# Mutating a nanobody against D-aminoacyl-tRNA deacylase

The target is D-aminoacyl-tRNA deacylase (GEK1) from Arabidopsis thaliana.

Target sequence: MVTLIVATTADPASINPAAALLAMPGWTAGPILPPDIKSFSNKQTRVIQHDRSIVKEDDLDLRWEEATGEVVDEVIFLSRHTAVSNRPALTVHPIGVLHLKDGESPPQGGKPGWAALPSTRIGPWFRLLKKMAEAHGLVPEFEITLEATHHGPITNKPTMFLEIGSTEEYWKRQDAAQVMALLMWEGLGLGGSEEVGKWKSETGKRKVLLGIGGGHYAPRHMDIALKDDIWVGHLLSGYSLPMEDPTQTKTTPGENYIGGNWRQSIKAAFEATKASFPGGEILAHLDHKSFKGWQKKAITEFLAEESINVGKPNDFT

Starting nanobody, numbered sequentially along the chain: EVQLVESGGGLVQPGGSLRLSCAASGFTFSSYEMSWVRQAPGKGLEWVAVIYSGGSETDYVDSVKGRFTISRDNAKKSLYLQMNSLRAEDTAVYYCARISEDFWSGYYGMDVRGQGTLVTVSS

Predicted starting complex, target first:
């Protein structure tokens, strides 16, 4: 089973970290995937380089298996991060499109109501990236942060994005690209060290964070993710939890209904997280300041109804 | 400073056509996915169309598919929306947006900055 790293030549924040990784020892040319996707191999790692929008090339894990006979264990995407603030950042996040309803077309790939299986490496690699960025002098210039779950492409195996942001000047930064390459080199154990962030059946009942609420950069959840031995699943920002204000909707008599996609979003993110962390103890952490009282009550009641355990920061030990 | 300036709106009869333009400046236009969003009177923002940075990949909301065409000219830093077979329900203020992951105007990663351009479809 192999790790598939995906880069696109259309994006310097994608191709430059891939090139930096490929400049390290042990790479050989691999097969060309249809239609014209180059690949490279090193131990159990495969790098592919296409030339399209990275969020629109679906099912690369299945396409790899069809072309090569090798089963993909996980997918890692290398991408740019875009931000209105234009602030430099190095980011890690899971993917999914949870705010859209069936029949809506997601402009940044994926499919409505879907959460990919989160990579088990998100938490451990976020911490490793922070350490490496500090050691290589990128902090405080670059903010090292998680992002909430968002966009595609569609994948069928545990997935994460590694990103350099947030403007063209920073997408092209070779020192940031080298740190991302070093993260992948060390995290995958390509230099011979033990790999980081693999979930084994023996890992047992480690705590797994399911983030609920907050802004795009998950500030309340990041404090938890920085703790040793905490694993990270999906992180649902407020935009993934659309809730209709009950004072502005007519209700059927006897119905205590709050509309919007928030139930489906939580359920999809929980089930995908559970699937990635067999035997793990998933704890939902609410960014309580991002919710009005009626929202917090509804979410808390739904979590209890679904038997999804809630965790306060001190419960993550 | 990022600027997005929309133009080309106006009053048009049902079945008519309009072409919207967006002049972009203050960022590397060719590196961003670009979108048109619209806001009908009394409604929230609705995504209309997206064009990816290479210019050959596009997507549309179902209600405009086959009628609207998004395009870009990276050399001119311009985004366009050709709107054909206009209907009364297309009446809205149309905004140009760049896709940005940490910002939204109440909708999915859309960096809306301009004043918009009003399209009115009425007999």
């Amino acid at each position: 089973m192999v790790t598939l790293i995906v880069a696109t030549t259309a994006d310097p924040a994608s191709i430059n970290p891939a090139a930096a990784l490929l400049a390290m020892p042990g790479w050989t040319a691999g097969p060309i995937l249809p239609p014209d996707i180059k690949s490279f191999s090193n131990k159990q790692t495969r790098v592919i380089q296409h030339d399209r929008s990275i969020v629109k090339e679906d099912d690369l894990d299945l396409r790899w298996e069809e072309a090569t006979g090798e089963v993909v264990d996980e997918v890692i995407f290398l991408s740019r991060h875009t931000a209105v603030s234009n602030r430099p950042a190095l980011t890690v996040h899971p993917i999914g499109v949870l705010h859209l309803k069936d029949g809506e077309s997601p402009p940044q790939g994926g499919k409505p109501g879907w959460a990919a299986l989160p990579s088990t490496r998100i938490g451990p690699w976020f911490r490793l990236l922070k350490k490496m960025a500090e050691a290589h002098g990128l902090v405080p210039e670059f903010e090292i942060t998680l992002e909430a779950t968002h966009h595609g492409p569609i994948t069928n195996k545990p997935t994460m994005f590694l990103e350099i942001g947030s403007t063209e000047e920073y997408w092209k930064r070779q020192d940031a690209a080298q740190v991302m390459a070093l993260l992948m080199w060390e995290g995958l154990g390509l230099g011979g060290s033990e790999e980081v962030g693999k979930w084994k059946s023996e890992t047992g009942k480690r705590k797994v964070l399911l983030g609920i609420g907050g802004g795009h950069y998950a500030p309340r959840h990041m404090d938890i993710a920085l703790k040793d031995d905490i694993w990270v699943g999906h992180l649902l920002s407020g935009y993934s939890l659309p809730m209709e204000d009950p004072t502005q909707t007519k209700t059927t008599p006897g119905e205590n209904y709050i509309g919007g996609n928030w139930r489906q979003s939580i359920k999809a993110a929980f089930e995908a997280t559970k699937a990635s962390f067999p035997g793990g103890e998933i704890l939902a952490h609410l960014d309580h300041k991002s919710f009005k009282g009626w929202q917090k009550k509804a979410i808390t009641e739904f979590l209890a109804e679904e038997s999804i355990n809630v965790g306060k920061p001190n419960d993550f030990t | 400073e990022v600027q997005l300036v929309e133009s080309g709106g106006g009053l048009v009869q049902p079945g008519g056509s309009l072409r919207l333009s967006c002049a972009a400046s203050g960022f590397t236009f060719s590196s961003y996915e670009m979108s048109w969003v619209r806001q009908a009177p009394g409604k929230g923002l609705e995504w209309v169309a997206v064009i990816y940075s290479g210019g050959s990949e596009t997507d549309y909301v179902d209600s405009v598919k086959g009628r609207f065409t998004i395009s870009r000219d990276n050399a001119k830093k311009s985004l366009y929306l050709q709107m054909n077979s206009l209907r009364a329900e297309d009446t809205a203020v149309y905004y140009c947006a760049r896709i940005s992951e940490d910002f939204w105007s109440g909708y999915y990663g859309m960096d809306v900055r301009g004043q918009g351009t009003l399209v009115t479809v009425s007999s």

All structures and mutational effects here come from computation, not from experiment.

## Round 1: W104E

Relative to the starting design, W104E is predicted to leave complex formation about the same. In the binder's CDR3 loop, W104 rests against target Y239. Glutamate instead lies against target H216 and hydrogen-bonds to its backbone. The new polar contact may roughly repay the lost aromatic one. The starting design remains the running best.

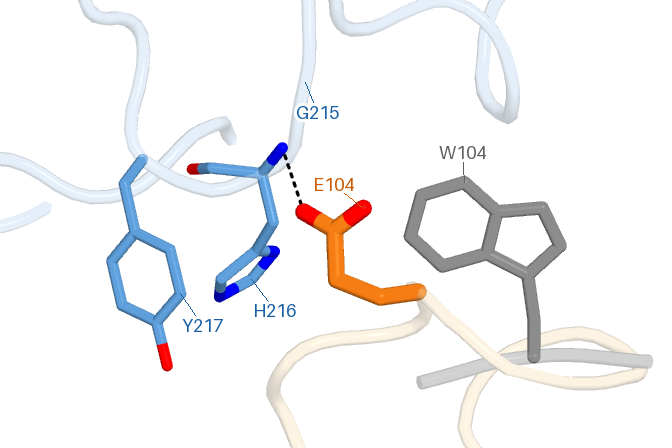
W104E near target G215, H216 and Y217, with the old binder overlaid on the new pose (old side chain gray, new orange, target blue). Only one of the repeated predictions is pictured each time, with dashes for its possible hydrogen bonds; the discussion ignores those that don't recur across predictions.

## Round 2: W104D

Introduce W104D and what you get is an improvement in predicted binding. Aspartate also trades target Y239 for a hydrogen bond to the H216 backbone, and it fits against both G215 and H216. Being one carbon shorter than glutamate, it may suit this target loop better, although contacts also shift elsewhere. W104D is carried forward.

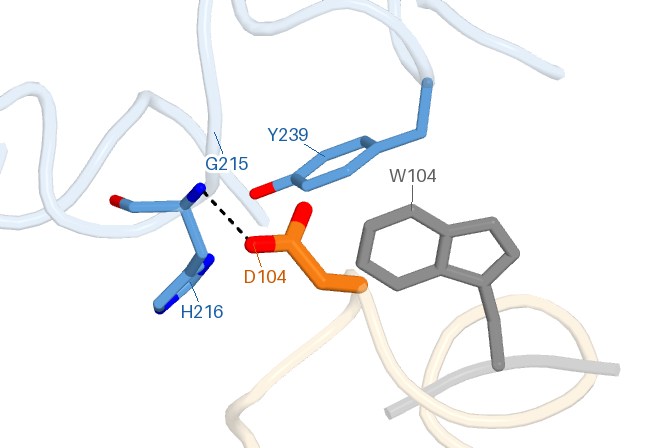
W104D near target G215, H216 and Y239, with the old binder overlaid on the new pose.

## Round 3: F103W and G109Y

With F103W and G109Y, the binder is expected to bind far less tightly. Beforehand, CDR3 residue F103 sits against target Q108, H150 and Y239, while binder G109 only grazes Q108. The mutant cannot be placed reliably on the target, so contacts cannot explain the drop. Neither mutation is kept.

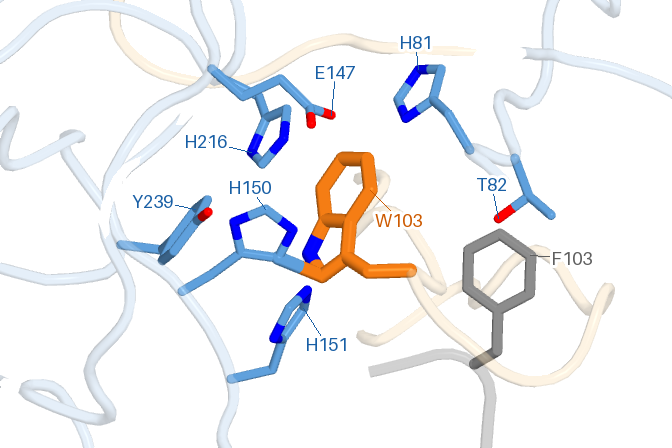
F103W near target H150, H151 and Y239, with the old binder overlaid on the new pose.

## Round 4: I99M, F103Y and M110F

Relative to the running best, I99M, F103Y and M110F are predicted to strongly disfavor complex formation. Within CDR3, M99 adds target P107 to its Q108 contact, and Y103 hydrogen-bonds to Q108 where phenylalanine only touched it. However, F110 loses methionine's contact with P107, and binder E101 loses its backbone pairing with target T82. These losses may outweigh the gains, but no single mutation can be blamed. All are discarded.

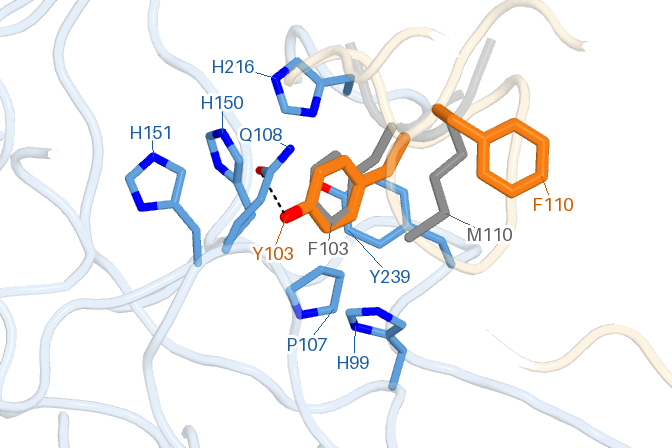
F103Y and M110F near target P107, Q108, H150 and Y239.

## Round 5: S30D and S105T

Introduce S30D and S105T and you get a slight improvement in predicted binding. Position 30 in CDR1 makes no lasting target contact either way, and position 105 in CDR3 touches target V84 as serine or threonine. The benefit may be indirect: binder D102 gains contact with target H216, and the backbone of binder E101 bonds to target H150, though E101 loses a bond to H81. Both mutations are kept.

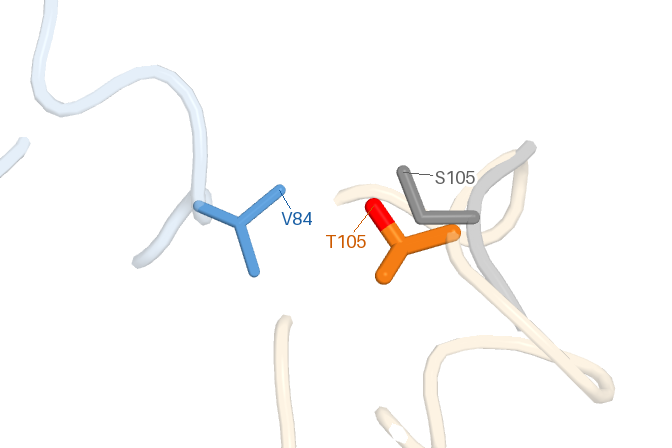
S105T beside target V84.

## Round 6: F103W

With F103W alone, the binder is expected to bind about as tightly as the running best. The larger ring retains target Q108, H150 and Y239 and reaches H99. Losses elsewhere, including the salt bridge from binder D59 to target K56, may offset this. The mutation is not kept, but its tolerance here casts suspicion on G109Y in round 3.

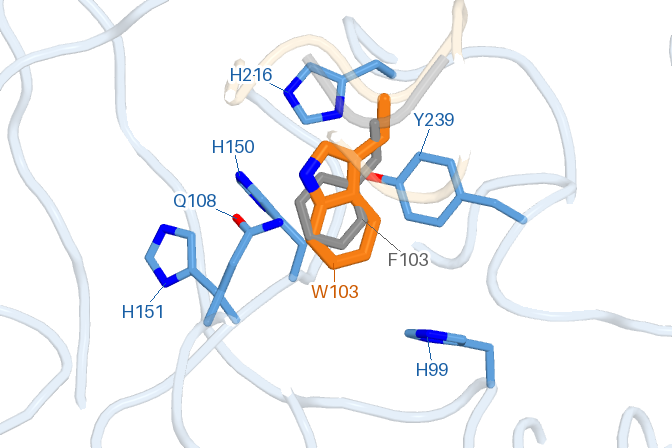
F103W among target H99, Q108, H150 and Y239.

## Round 7: S31N, I99M and F103W

Together, S31N, I99M and F103W are computed to make complex formation much less favorable. In CDR1, N31 keeps serine's contacts with target R80 and W171 and adds a hydrogen bond to E168. Binder M99 moves from target Q108 to P107, and W103 extends to target H99 and H151. Meanwhile, target T82 loses its contact with binder Y32 and its backbone pairing with binder D102.

Since F103W alone is neutral, the drop seems to involve one or both of its companions. The running best stands.

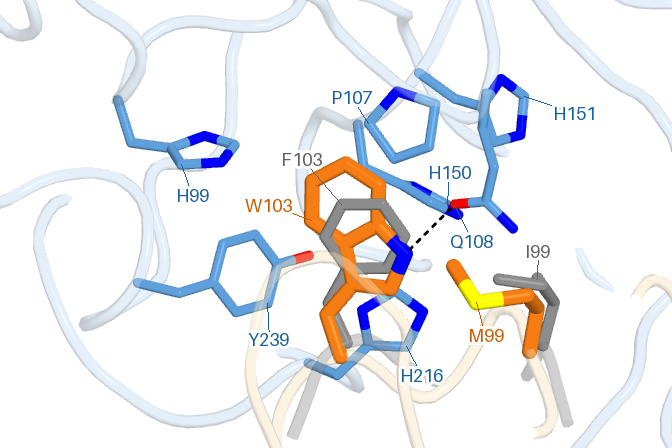
F103W and I99M near target H99, P107, Q108 and H151.

## Round 8: S100T, F103W and T105F

Introduce S100T, F103W and T105F and you get no real shift in predicted binding. In CDR3, T100 exchanges serine's hydrogen bond to the target T82 backbone for packing along T82, A83 and V84. Binder W103 gains target H99 but loses Q108, and F105 stays on target V84. The salt bridge from binder E33 to target R80 disappears, perhaps cancelling the added packing. None of the mutations is retained.

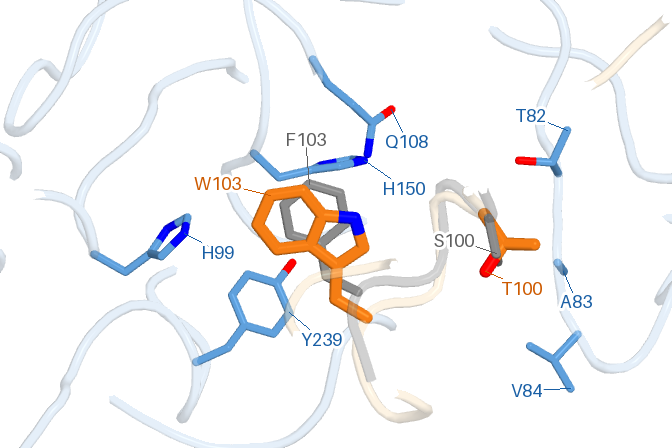
F103W and S100T near target T82, A83, V84, H99 and Y239.

## Round 9: D102V

With D102V, the binder is expected to bind far less tightly. Valine preserves this CDR3 position's contacts with target T82, A83, H216 and Y217, and even adds a backbone hydrogen bond to V84. Its binder neighbor F103, however, lets go of target Q108 and H150.

Aspartate's charge may suit this partly polar site, or valine's branching next to the backbone may distort the loop. Either way, a residue can keep its own contacts while the design suffers. D102 stays.

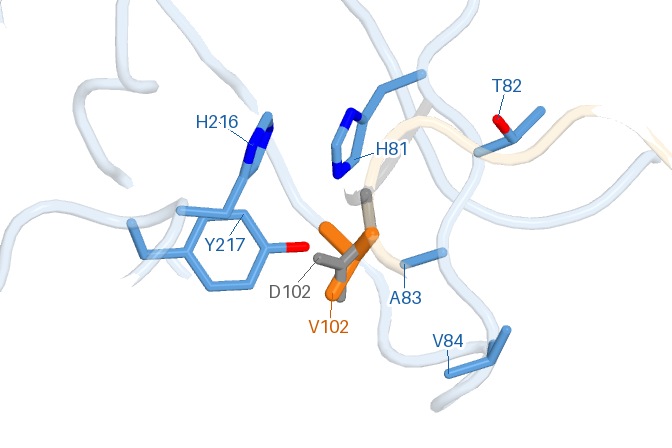
D102V among target T82, A83, V84, H216 and Y217.

## Round 10: S100T and F103W

Relative to the running best, S100T with F103W is predicted to favor complex formation. Binder T100 leans on target T82 in place of serine's hydrogen bond, while W103 adds target H99 and H151 to Q108, H150 and Y239. Both are carried forward.

Comparison with round 6 shows that S100T helps when tryptophan is present, perhaps because its extra methyl group steadies the loop. Round 8 differs only by T105F, which appears to erase the gain.

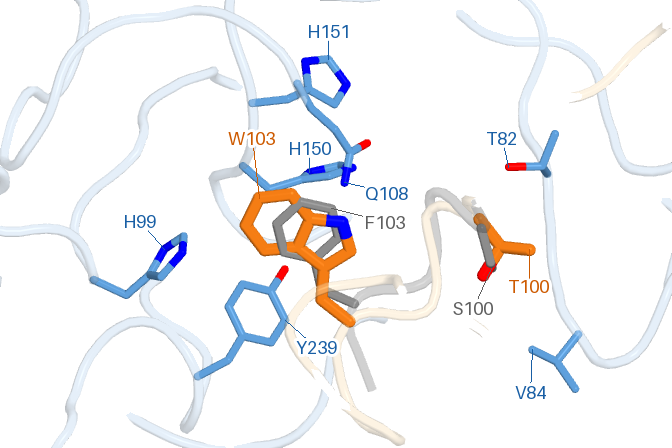
F103W and S100T near target T82, H99, H150, H151 and Y239.

## Round 11: T100F, D102L and G109H

Introduce T100F, D102L and G109H and the result is a steep decline in predicted binding. In the running best, T100 touches target T82, D102 hydrogen-bonds to target Y217 and the V84 backbone, and G109 has no stable partner. No trustworthy complex emerges for the mutant, so crowding in CDR3 and loss of aspartate's polar bonds are only possible explanations. The set is dropped.

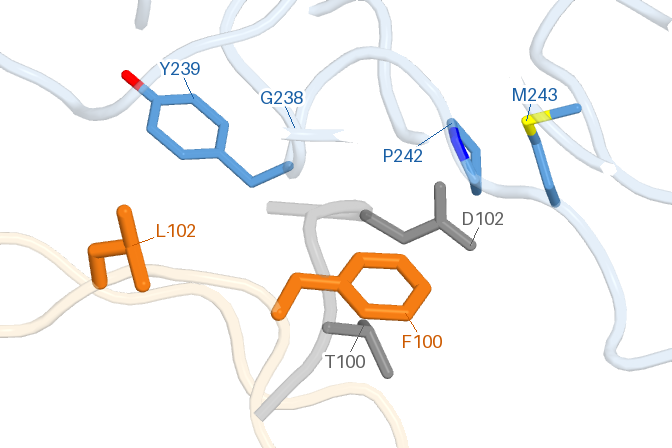
T100F and D102L with target G238, Y239, P242 and M243, with the old binder overlaid on the new pose.

## Round 12: T28R, T105Y and M110L

With T28R, T105Y and M110L, the binder is expected to bind much less tightly. Beforehand, T28 in CDR1 just brushes target E168, T105 has no persistent contact, and M110 lies against target P107. The mutant's placement is too uncertain to reveal a cause. The running best is unchanged.

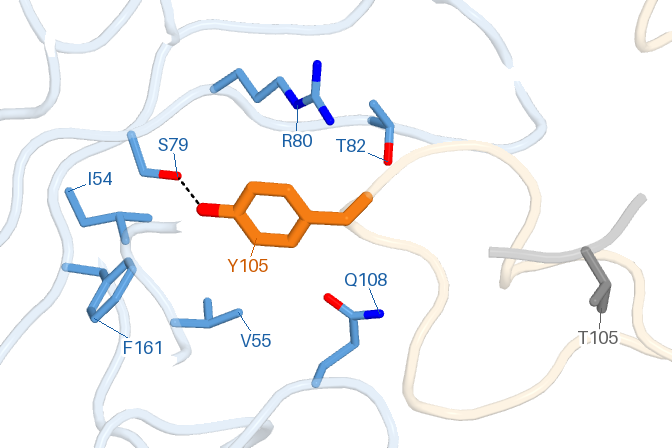
T105Y with target V55, R80, T82 and Q108, with the old binder overlaid on the new pose.

## Round 13: D30S, I99M and T105S

Relative to the running best, D30S, I99M and T105S are modelled as favoring complex formation. The serines undo round 5: binder S30 still has no steady partner, and S105 comes just within reach of target V84. Binder M99 meets target Q108, as isoleucine did. In CDR2, Y52 gains target V55, while E57 gains target K56 and a hydrogen bond to target S53.

Flexible methionine may let the binder settle differently, but its effect cannot be separated from the reversions. All three are kept.

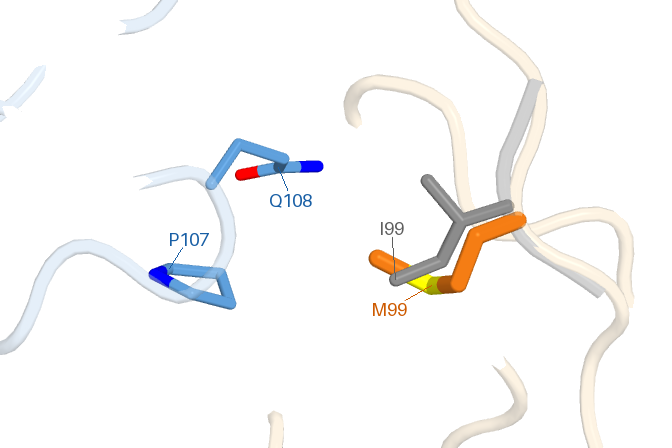
I99M beside target P107 and Q108.

## Round 14: S31N, S105F and V112Y

Introduce S31N, S105F and V112Y and what you get is a decline in predicted binding. Binder N31 again bonds to target E168, F105 makes fuller contact with target V84, and Y112, late in CDR3, newly skims V84. Against that, binder Y32 loses target W171, T100 loses target A83, and D102 loses its bond to the V84 backbone. The larger side chains may displace useful neighbors. None is kept.

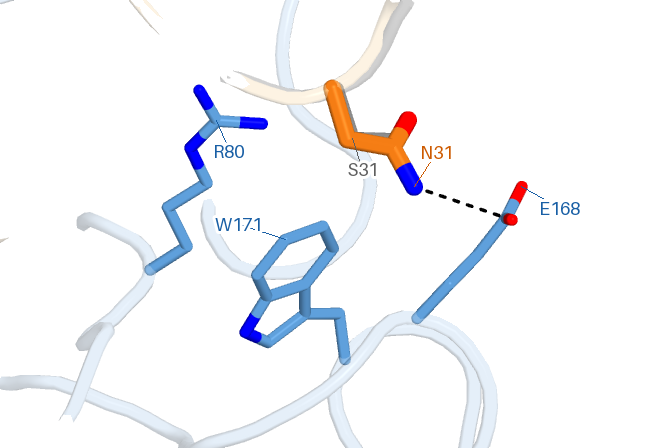
S31N near target R80, E168 and W171.

## Round 15: W103Y and M110F

With W103Y and M110F, the binder is expected to bind slightly less tightly. Tyrosine holds target Q108, H150 and Y239 but gives up H99 and H151. Binder F110 presses on target P107, which methionine now only grazes. The smaller ring at 103 plausibly costs more than F110 returns, though neither is tested alone. Both are set aside.

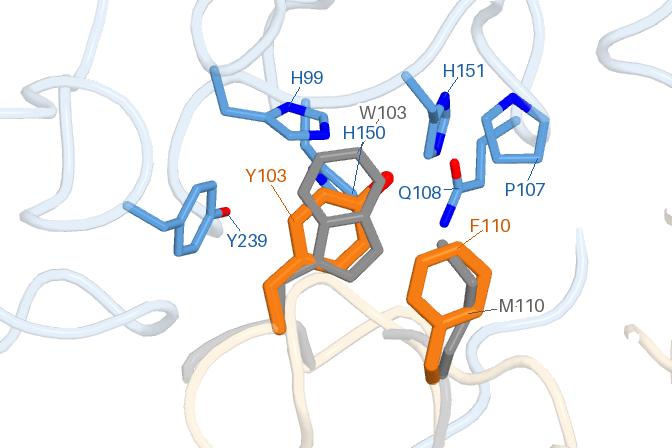
W103Y and M110F near target H99, P107, H151 and Y239.

## Round 16: S53T and S105H

Relative to the running best, S53T and S105H are predicted to favor complex formation. Position 53 in CDR2 makes only glancing contact with target R80 before and after, whereas H105 in CDR3 settles against target V84, which serine hardly reached. That packing may help, but phenylalanine also touches V84 in designs that do not improve, and S53T may contribute. Both are kept.

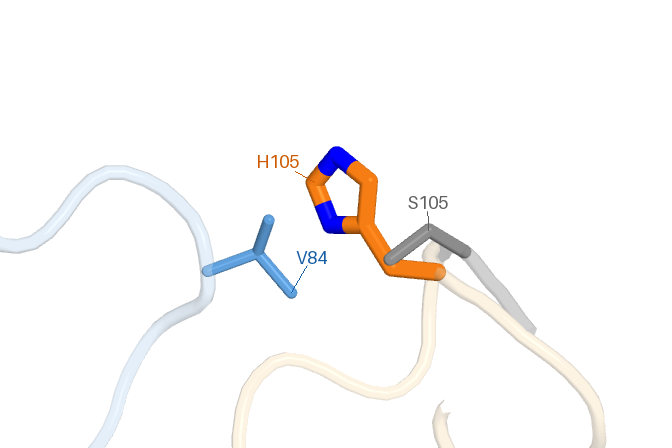
S105H beside target V84.

## The final design

The overall best comes from round 16 and is predicted to bind far better than the start, with a confidently modelled interface. It carries S53T, I99M, S100T, F103W, W104D and S105H.

Final sequence: EVQLVESGGGLVQPGGSLRLSCAASGFTFSSYEMSWVRQAPGKGLEWVAVIYTGGSETDYVDSVKGRFTISRDNAKKSLYLQMNSLRAEDTAVYYCARMTEDWDHGYYGMDVRGQGTLVTVSS

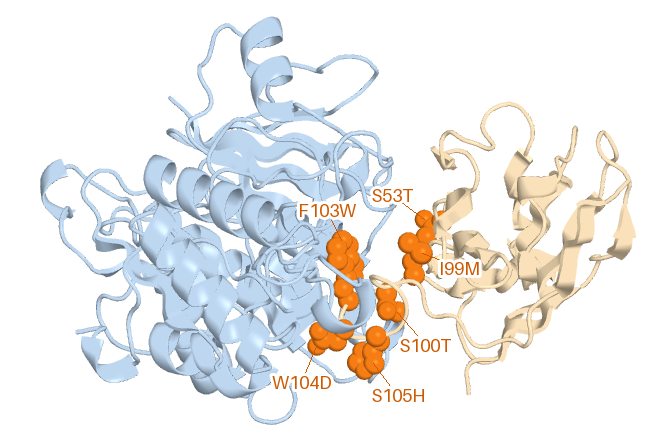
The whole final complex, with the target pale blue, the binder pale orange and side chains that differ from the start as orange spheres.

## What this target wants from a binder

The predictions favor a CDR3 with a large aromatic residue between two short acidic ones. Binder D102 lies by target A83, V84, H216 and Y217, while D104 bonds to the target H216 backbone. Between them, W103 spans target H99, Q108, H150, H151 and Y239, and pays off when paired with threonine at 100. Binder M99, H105 and T53 are favored too, though only as parts of combinations.

Unmutated positions supply the rest of the modelled interface. Binder E33, E57 and D59 form salt bridges with target R80, R52 and K56, respectively. Aromatic Y32 covers target T82 and W171, and binder W47, V50 and Y52 gather around target P107.

The predictions argue most directly against valine at binder position 102, and against phenylalanine at 105 alongside T100 and W103. Designs that carry N31 or L102, enlarge G109 or replace M110 all fare worse, but always with other mutations present, so those warnings are less certain.